Scientist: What stands out most on this face of the target?

Colleague: An isoleucine with acidic neighbours on an exposed strand. It offers a greasy contact, while the acids around it invite positive charge. The target is porphobilinogen deaminase from Mycobacteriales, possibly just one domain of it, and the binder is a 72-residue miniprotein.

Scientist: Give me both chains, so that we can use numbers.

Colleague: Here they are.

Target: MECRSGDTELISVLSELDDADTRAAVTAERILLAELEAGCSAPVGAIAEVVESIDEDGNVFEELSLRGCVATLDGSDVIRASGIGTPDRAADLGVSVAAELFELGARELLVERGSEE

Starting binder, our first baseline: HLIVIPLEIRARDLRPLALIVEITRREARRRGLHWRILFKREPLPDGSILIRIEIMFIEPGEPFNPAYVERQ

Predicted complex (target, then binder):
């Protein structure tokens, strides 16, 4: 019976990948929330996750999914945006989704809350 | 425009995902849309897997990073 040294190395590699996925998700979430200037009373949310993706050519690969939302204080409106990107560019994804939320009108929600620029 | 359809499937393997891909391709062709499928598989204690799926339909020429607004 052959020793399967690859199993031990595989476990170590998988552990490192799990850590990297967590860092990528947290980075994207933190950047998105920072861009939204979440501090005054408006509810904001960010959820990121590394997922597998299937394209029209049948390729399967990893992507980082980020979903964000901004709601009015009374909950009458919710603006949502999402984005997909590479895990190693997680911060850029956070900035991009925040920009999309602003284009959809999140700035008006945040301005009423904070009276900022 | 973007359409996102969430699904969850409990299965022995990823074969049901292949069916979802075929249905997605057919519907996208009918609507003239592009598509992408996101999924994550989670092993369950009984040896099966939970497959969480998001099916995305995308307008031709749109960036893959679509957005939407929802009102209550």
């Amino acid at each position: 019976m052959e020793c399967r040294s690859g199993d031990t190395e595989l476990i170590s590699v998988l552990s490192e990948l799990d850590d990297a996925d967590t860092r990528a998700a947290v980075t994207a979430e933190r950047i998105l929330l920072a861009e939204l200037e979440a501090g005054c009373s408006a509810p904001v949310g960010a959820i990121a996750e590394v997922v597998e993706s299937i394209d029209e050519d049948g390729n399967v690969f990893e992507e980082l999914s980020l979903r964000g939302c901004v709601a009015t204080l009374d909950g009458s409106d919710v603006i949502r945006a999402s984005g997909i990107g590479t895990p190693d560019r997680a911060a850029d994804l956070g900035v991009s989704v925040a920009a999309e939320l602003f284009e959809l009108g999140a700035r008006e929600l945040l301005v009423e809350r904070g009276s900022e620029e | 425009h973007l359409i996102v359809i969430p699904l969850e499937i409990r299965a022995r393997d990823l074969r049901p995902l292949a069916l979802i891909v075929e249905i997605t391709r057919r519907e996208a062709r009918r609507r003239g849309l592009h598509w992408r499928i996101l999924f994550k598989r989670e092993p369950l204690p009984d040896g099966s897997i939970l497959i969480r799926i998001e099916i995305m339909f995308i307008e031709p020429g749109e960036p893959f990073n679509p957005a939407y607004v929802e009102r209550q």

The isoleucine is the target's I54, between S53 and D55, with E49, E52 and E56 close by. Binder strand 2 runs along it: I37 packs on I54, while K40 and R41 form salt bridges with E49 and E52. Binder strand 4 lies along a second target strand, D77 to I84.

Scientist: How far can I trust what we say about binding?

Colleague: As far as a model goes. The structures are computed, and "better" or "worse" means a better or worse predicted interface; no experiment stands behind either.

Scientist: Start with I37T, A67V and V69F together. Does this mutant reduce the binder's predicted affinity for the target?

Colleague: Yes, predicted affinity decreases, so the baseline stays. In strand 2, I37 packs on the target's I54; T37 keeps the backbone pairing but loses that packing. In strand 4, A67 packs on A81 and L104, and V69 on I79 and L104; their replacements make only glancing contacts. Threonine's smaller, more polar side chain probably suits I54 less well, though the three mutations aren't separated.

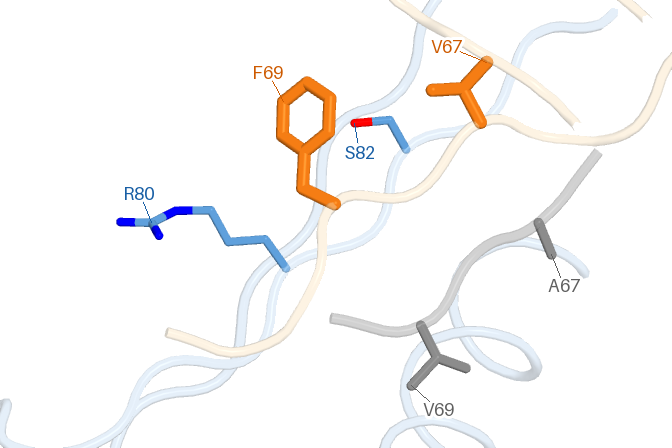
Close-up of A67V and V69F, with the old side chains in gray, the new ones in orange and the target's R80 and S82 in blue, the old binder laid onto the new pose. These views use one predicted model apiece and draw its polar contacts as dashes; the text follows the consensus of the predictions, so the two can differ.

Scientist: Now F64L, in the loop before strand 4, with V69I. In which direction does the pair push predicted binding?

Colleague: Upward, so this mutant becomes the baseline. L64 still packs on the target's I84, as F64 does. I69 keeps V69's packing on I79 but gives up L104, and nearby N65 loses a hydrogen bond to E100. Isoleucine's extra bulk may help against I79, but the contacts listed don't really account for the gain.

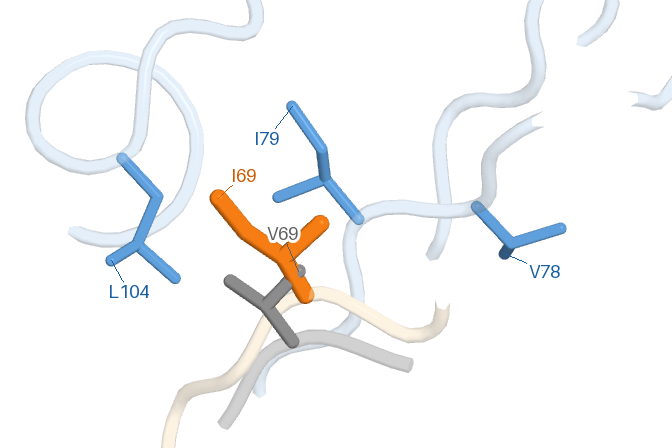
Close-up of V69I with the target's V78, I79 and L104.

Scientist: So if I introduce R41L, N65P and Y68H into that baseline, does predicted binding go down?

Colleague: Yes, it drops, and the baseline stands. R41 loses its salt bridge with the target's E52, since leucine has no charge. N65's side chain hydrogen-bonds to the backbone of I84; P65 can only pack there. Y68 pairs with R80 through its backbone and packs on it, and H68 holds no steady contact. The whole pose also shifts, so the blame can't be divided. Losing the positive charge opposite E52 is a plausible part of it.

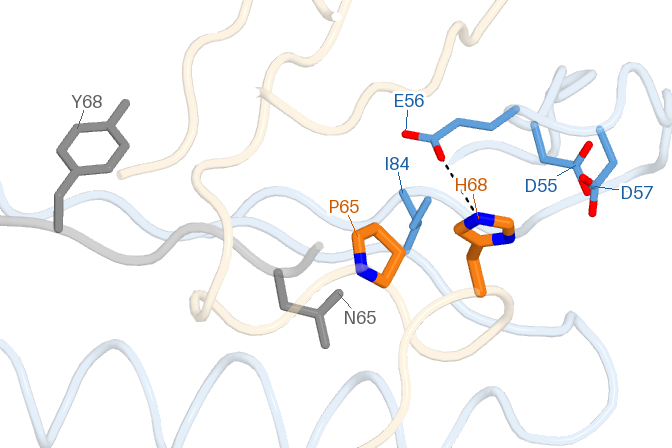
Close-up of Y68H and N65P with the target's D55, E56, D57 and I84, the old binder laid onto the new pose.

Scientist: Weaker or stronger, by prediction: the binder with N65S and I69R?

Colleague: Neither; it comes out about level, and the baseline isn't replaced. S65 only grazes the target, losing N65's hydrogen bond to I84. R69 still packs on I79 and adds a salt bridge with D77 and a side-chain hydrogen bond to the backbone of L104. Elsewhere, E70 loses its salt bridge with R80, and A67 its packing on L104. My inference is that the new charge pairing is offset by the losses.

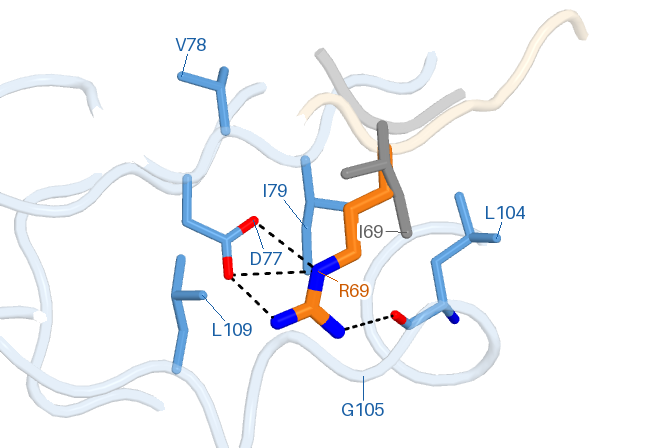
Close-up of I69R with the target's D77, V78, I79, L104, G105 and L109.

Scientist: Should I prioritize L17F plus A67P when choosing which binders to make?

Colleague: No, deprioritize it; predicted binding falls, and the baseline holds. F17, in helix 1, still packs on the target's I54 as L17 does. A67 packs on A81 and L104, whereas P67 merely brushes E100. Packing by I37, L38 and L64 also weakens, despite some new hydrogen bonds. Proline's rigid ring probably sits awkwardly in strand 4, but L17F can't be ruled out as a contributor.

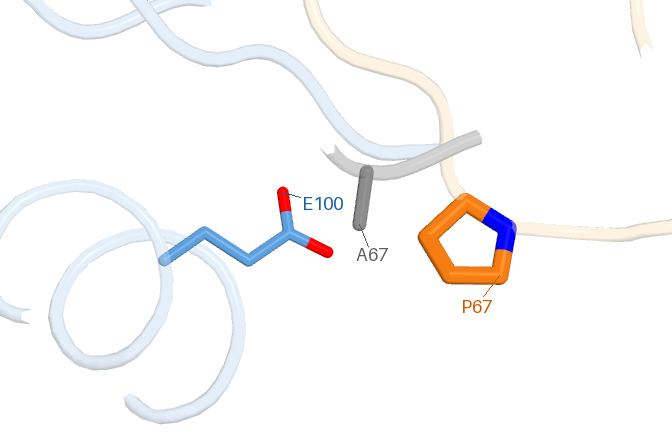
Close-up of A67P with the target's E100, the old binder laid onto the new pose.

Scientist: Does combining I37L, E54N and E70K reduce predicted affinity?

Colleague: Yes, it seems to decrease, so nothing is carried forward. L37 keeps both the backbone pairing and the packing on the target's I54. E54, in strand 3, has a salt bridge with R67 that N54 can't make. E70 pairs with V78 through its backbone and with R80 by charge; K70 does neither. The likely problem is lost negative charge opposite two arginines, although the pose shifts too.

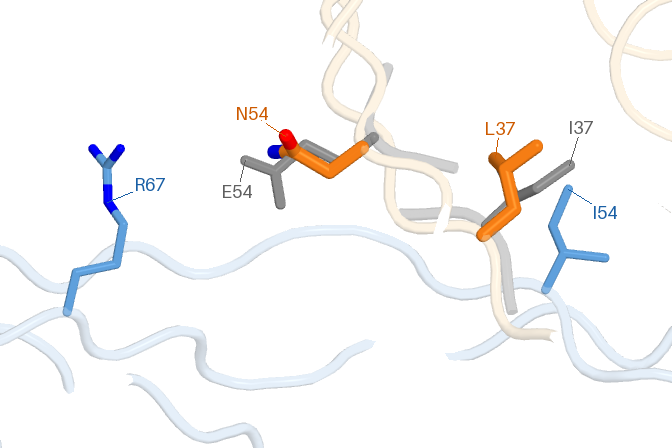
Close-up of I37L and E54N with the target's I54 and R67.

Scientist: Next, E8I, N65S and P66S. Which way does predicted binding go?

Colleague: Upward, and this mutant is the new baseline. Residue 8 has no steady target contact before or after. N65 gives up its packing on G83 and its hydrogen bond to I84's backbone, leaving S65 with light touches. P66 pairs with the target's S82 through its backbone and packs on it, while S66 touches it only lightly. These contacts don't explain the improvement, and no single mutation can claim it.

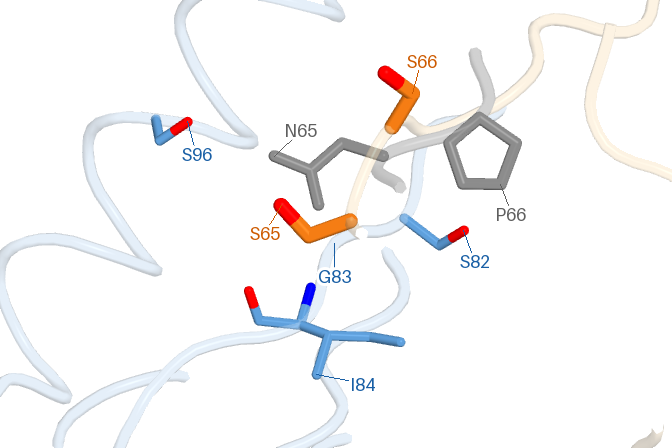
Close-up of N65S and P66S with the target's S82, G83, I84 and S96.

Scientist: If I now introduce E54Q, S65E and I69L, does predicted binding go down?

Colleague: Yes, it drops, and the baseline stays put. Q54 only grazes the target's R67, where E54 has a salt bridge. E65 gains a hydrogen bond to S96 but sits near E100, a like charge. L69 packs on I79 more firmly than I69 does, so that contact isn't an obvious culprit. Charge is the likelier trouble: an attraction lost at R67 and a repulsion added at E100.

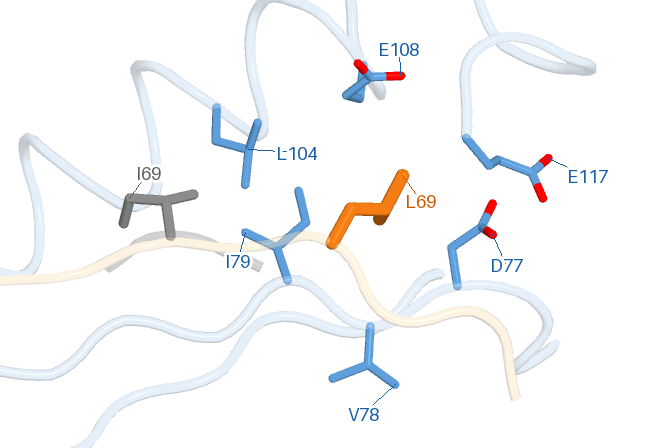
Close-up of I69L with the target's D77, V78, I79, L104, E108 and E117, the old binder laid onto the new pose.

Scientist: Weaker or stronger, as modelled: the binder with L38Y, E54S and I69V?

Colleague: Weaker, so the baseline is unchanged. Y38 packs on the target's V51, S53 and I84, just as L38 does. S54 loses the salt bridge with R67. V69 packs on D77, while I69 lightly touches I79 and L104. The clearest loss is again the charge pairing at R67, but that's an inference from a mixed mutant.

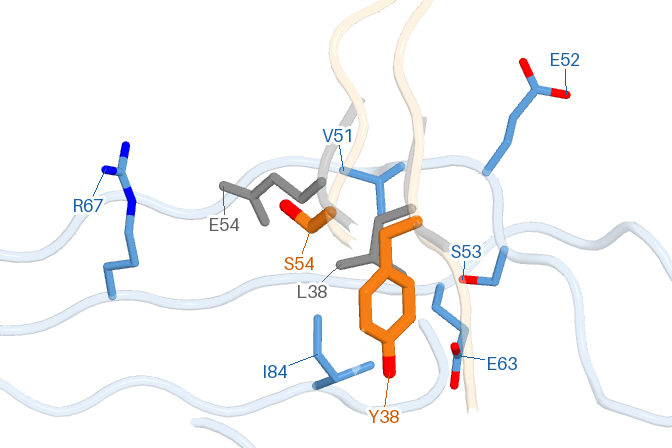
Close-up of L38Y and E54S with the target's V51, E52, S53, E63, R67 and I84.

Scientist: Should I prioritize F39E, R52K and E70V?

Colleague: No, deprioritize it; predicted binding falls a long way, and the baseline remains. F39 pairs with the target's E52 through its backbone and packs on E52, I54 and V60. E39 keeps the pairing but loses I54 and V60, and puts a negative charge beside E52. K52 lacks R52's salt bridge with E49, and V70 lacks E70's with R80. Swapping a greasy aromatic for an acid beside an acid probably hurts, though it isn't tested alone.

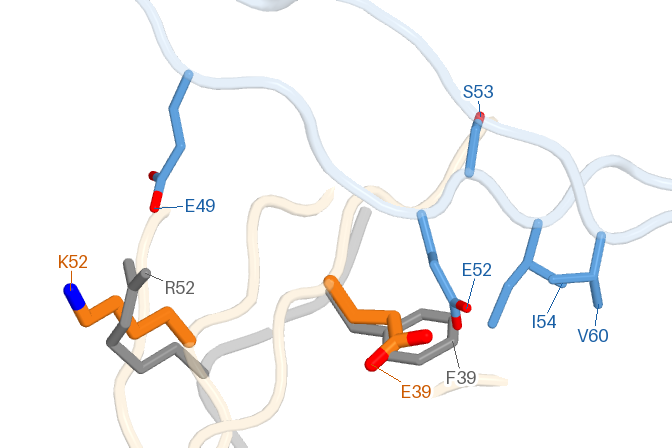
Close-up of F39E and R52K with the target's E49, E52, S53, I54 and V60.

Scientist: Does I37D, with R41V and R52K, reduce predicted affinity?

Colleague: Yes, by a large margin, and the baseline stands. The model no longer settles on a credible way of docking, so there are no new contacts to interpret. What's at stake is I37's packing on the target's I54 and the salt bridges from R41 to E52 and R52 to E49. A plausible reason is that the mutant removes positive charge and adds negative charge against an acidic strand.

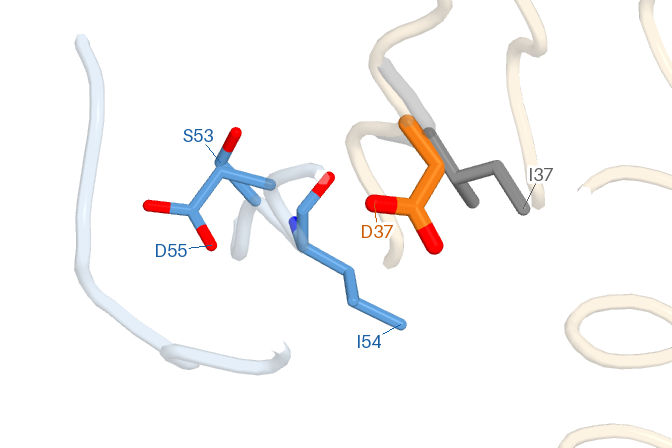
Close-up of I37D with the target's S53, I54 and D55, the variant laid onto the earlier design's pose.

Scientist: In which direction do L38P and Q72F push predicted binding?

Colleague: Downward, and far, so the baseline is kept. P38 still packs on the target's I84 but loses V51 and S53, and neighbouring I37 loses its packing on I54. At the chain's end, Q72 packs on S76 and D77; F72 packs on V78 instead and pairs with S76 through its backbone. Proline's rigidity probably disturbs strand 2, but Q72F came along with it.

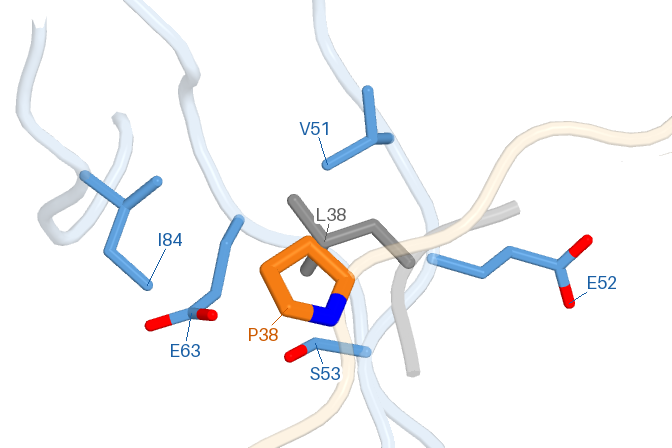
Close-up of L38P with the target's V51, E52, S53, E63 and I84.

Scientist: So if I introduce V21T, K40E and R71D, does predicted binding go down?

Colleague: Yes, it drops heavily, and the baseline survives. Position 21, in helix 1, lightly touches the target's I54 either way. K40 has a salt bridge with E49 and a side-chain hydrogen bond to V50's backbone; E40 faces E49 with a like charge and packs on V51. D71 likewise ends up near D77. Acid facing acid at two places is the likely reason.

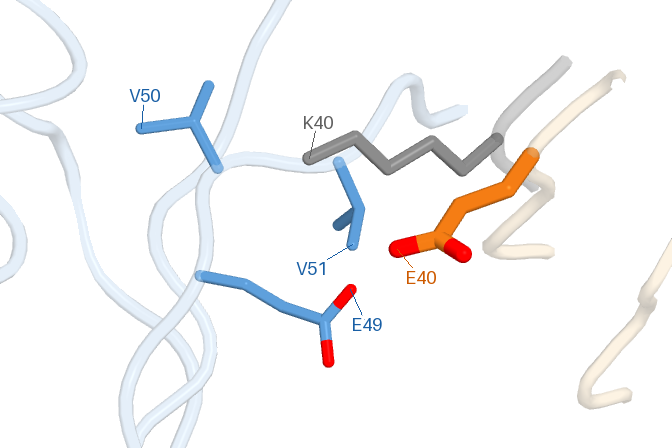
Close-up of K40E with the target's E49, V50 and V51.

Scientist: Weaker or stronger, by prediction: L38Y, M56I and S65Y?

Colleague: Much weaker; the baseline doesn't move. Y38 again keeps L38's packing on the target's V51, S53 and I84. I56, in strand 3, loses M56's light touch on I84. Y65 packs on G83 and E100, where S65 hardly makes contact. So little is lost that the contacts don't explain so large a fall.

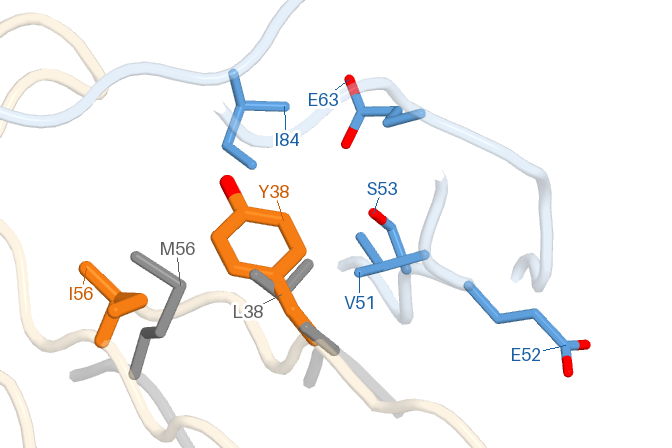
Close-up of L38Y and M56I with the target's V51, E52, S53, E63 and I84.

Scientist: Should I prioritize L64F, I69R and Q72N?

Colleague: Yes, prioritize it; predicted binding rises, and this mutant becomes the baseline. F64 packs on the target's I84, which L64 only lightly touches. R69 gains the salt bridge with D77, packs on I79 and hydrogen-bonds to L104's backbone. N72 trades packing on S76 and D77 for backbone pairing with S76. H34, R36 and E70 each lose a polar contact. Positive charge opposite D77 plausibly helps, but the mutations share the credit.

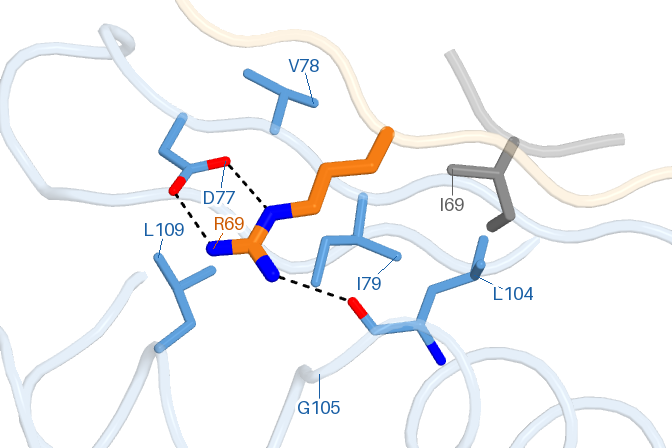
Close-up of I69R with the target's D77, V78, I79, L104, G105 and L109, the old binder laid onto the new pose.

Scientist: Does I37F with S66I reduce predicted affinity from there?

Colleague: Yes, it falls far, so the baseline stays. F37 keeps the backbone pairing with the target's I54 but not the packing, and L17, V21 and W35 lose their packing on I54 too. I66 keeps the backbone pairing with S82 but loses S66's further hydrogen bond to it. Phenylalanine is probably too bulky beside I54, with S66I a possible contributor.

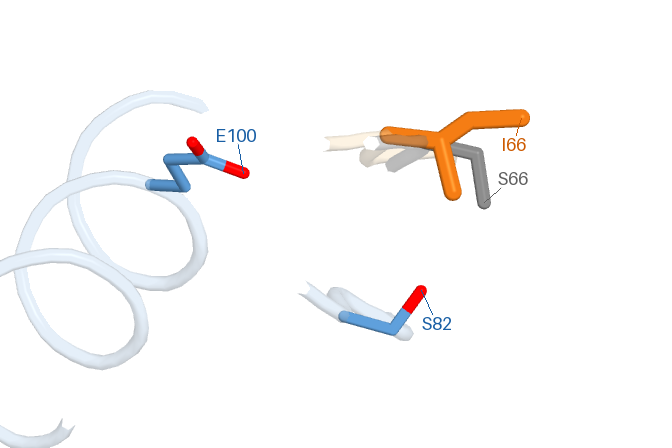
Close-up of S66I with the target's S82 and E100.

Scientist: And R36V, I37L and E70F: which way does predicted binding go?

Colleague: Downward, so the baseline is retained. R36 packs on the target's D55, F61 and I84 and has a salt bridge with E63; V36 makes only passing contacts. L37 still packs on I54, and F70 keeps E70's backbone pairing with V78, yet L17 and W35 lose their packing on I54. Losing the positive charge opposite E63 is the likeliest cause, though not an isolated one.

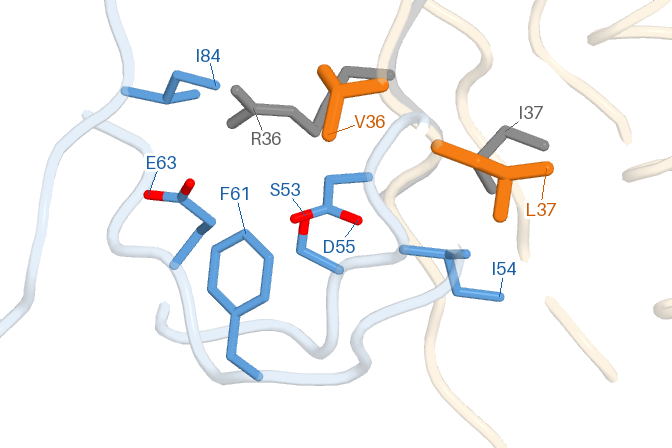
Close-up of R36V and I37L with the target's S53, I54, D55, F61, E63 and I84.

Scientist: Which design is best overall, then?

Colleague: The mutant with L64F, I69R and Q72N, which also carries E8I, N65S and P66S. It's predicted to be far better than the start.

Best design: HLIVIPLIIRARDLRPLALIVEITRREARRRGLHWRILFKREPLPDGSILIRIEIMFIEPGEPFSSAYRERN

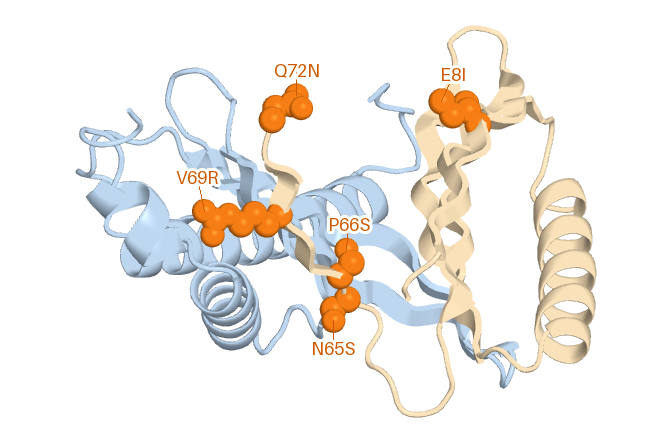
The whole final complex, with the target in pale blue, the binder in pale orange and the side chains that differ from the start as orange spheres.

Scientist: So what does this target want from a binder?

Colleague: The predictions favor a greasy centre with charges matched around it. Keep isoleucine at 37 against the target's I54: threonine, leucine, aspartate and phenylalanine all sit in weaker mutants, and leucine does so even with its packing intact. Keep L17 and W35 packing there too, and F39 across I54 and V60. Leucine is the safer choice at 38, since tyrosine keeps the contacts but never appears in an improvement.

Around that centre, use positive side chains against the acids: R36 for E63, K40 for E49, R41 for E52 and R69 for D77. R69 is level in one mutant and part of a gain in another, so its benefit depends on context. Keep E54 negative for R67; every replacement tried there comes with a loss.

At the strand 4 end, small residues look best: serine at 65 and 66, alanine at 67. Position 64 tolerates leucine or phenylalanine against I84.

Avoid acids facing the target's acids, and be wary of proline within the pairing strands. Don't chase every hydrogen bond, either: R36's bond to S53 is lost in the best design as well as in several weaker ones. Most of these mutations were tried in company, so treat each rule as a strong hint; single mutations would be the way to test it.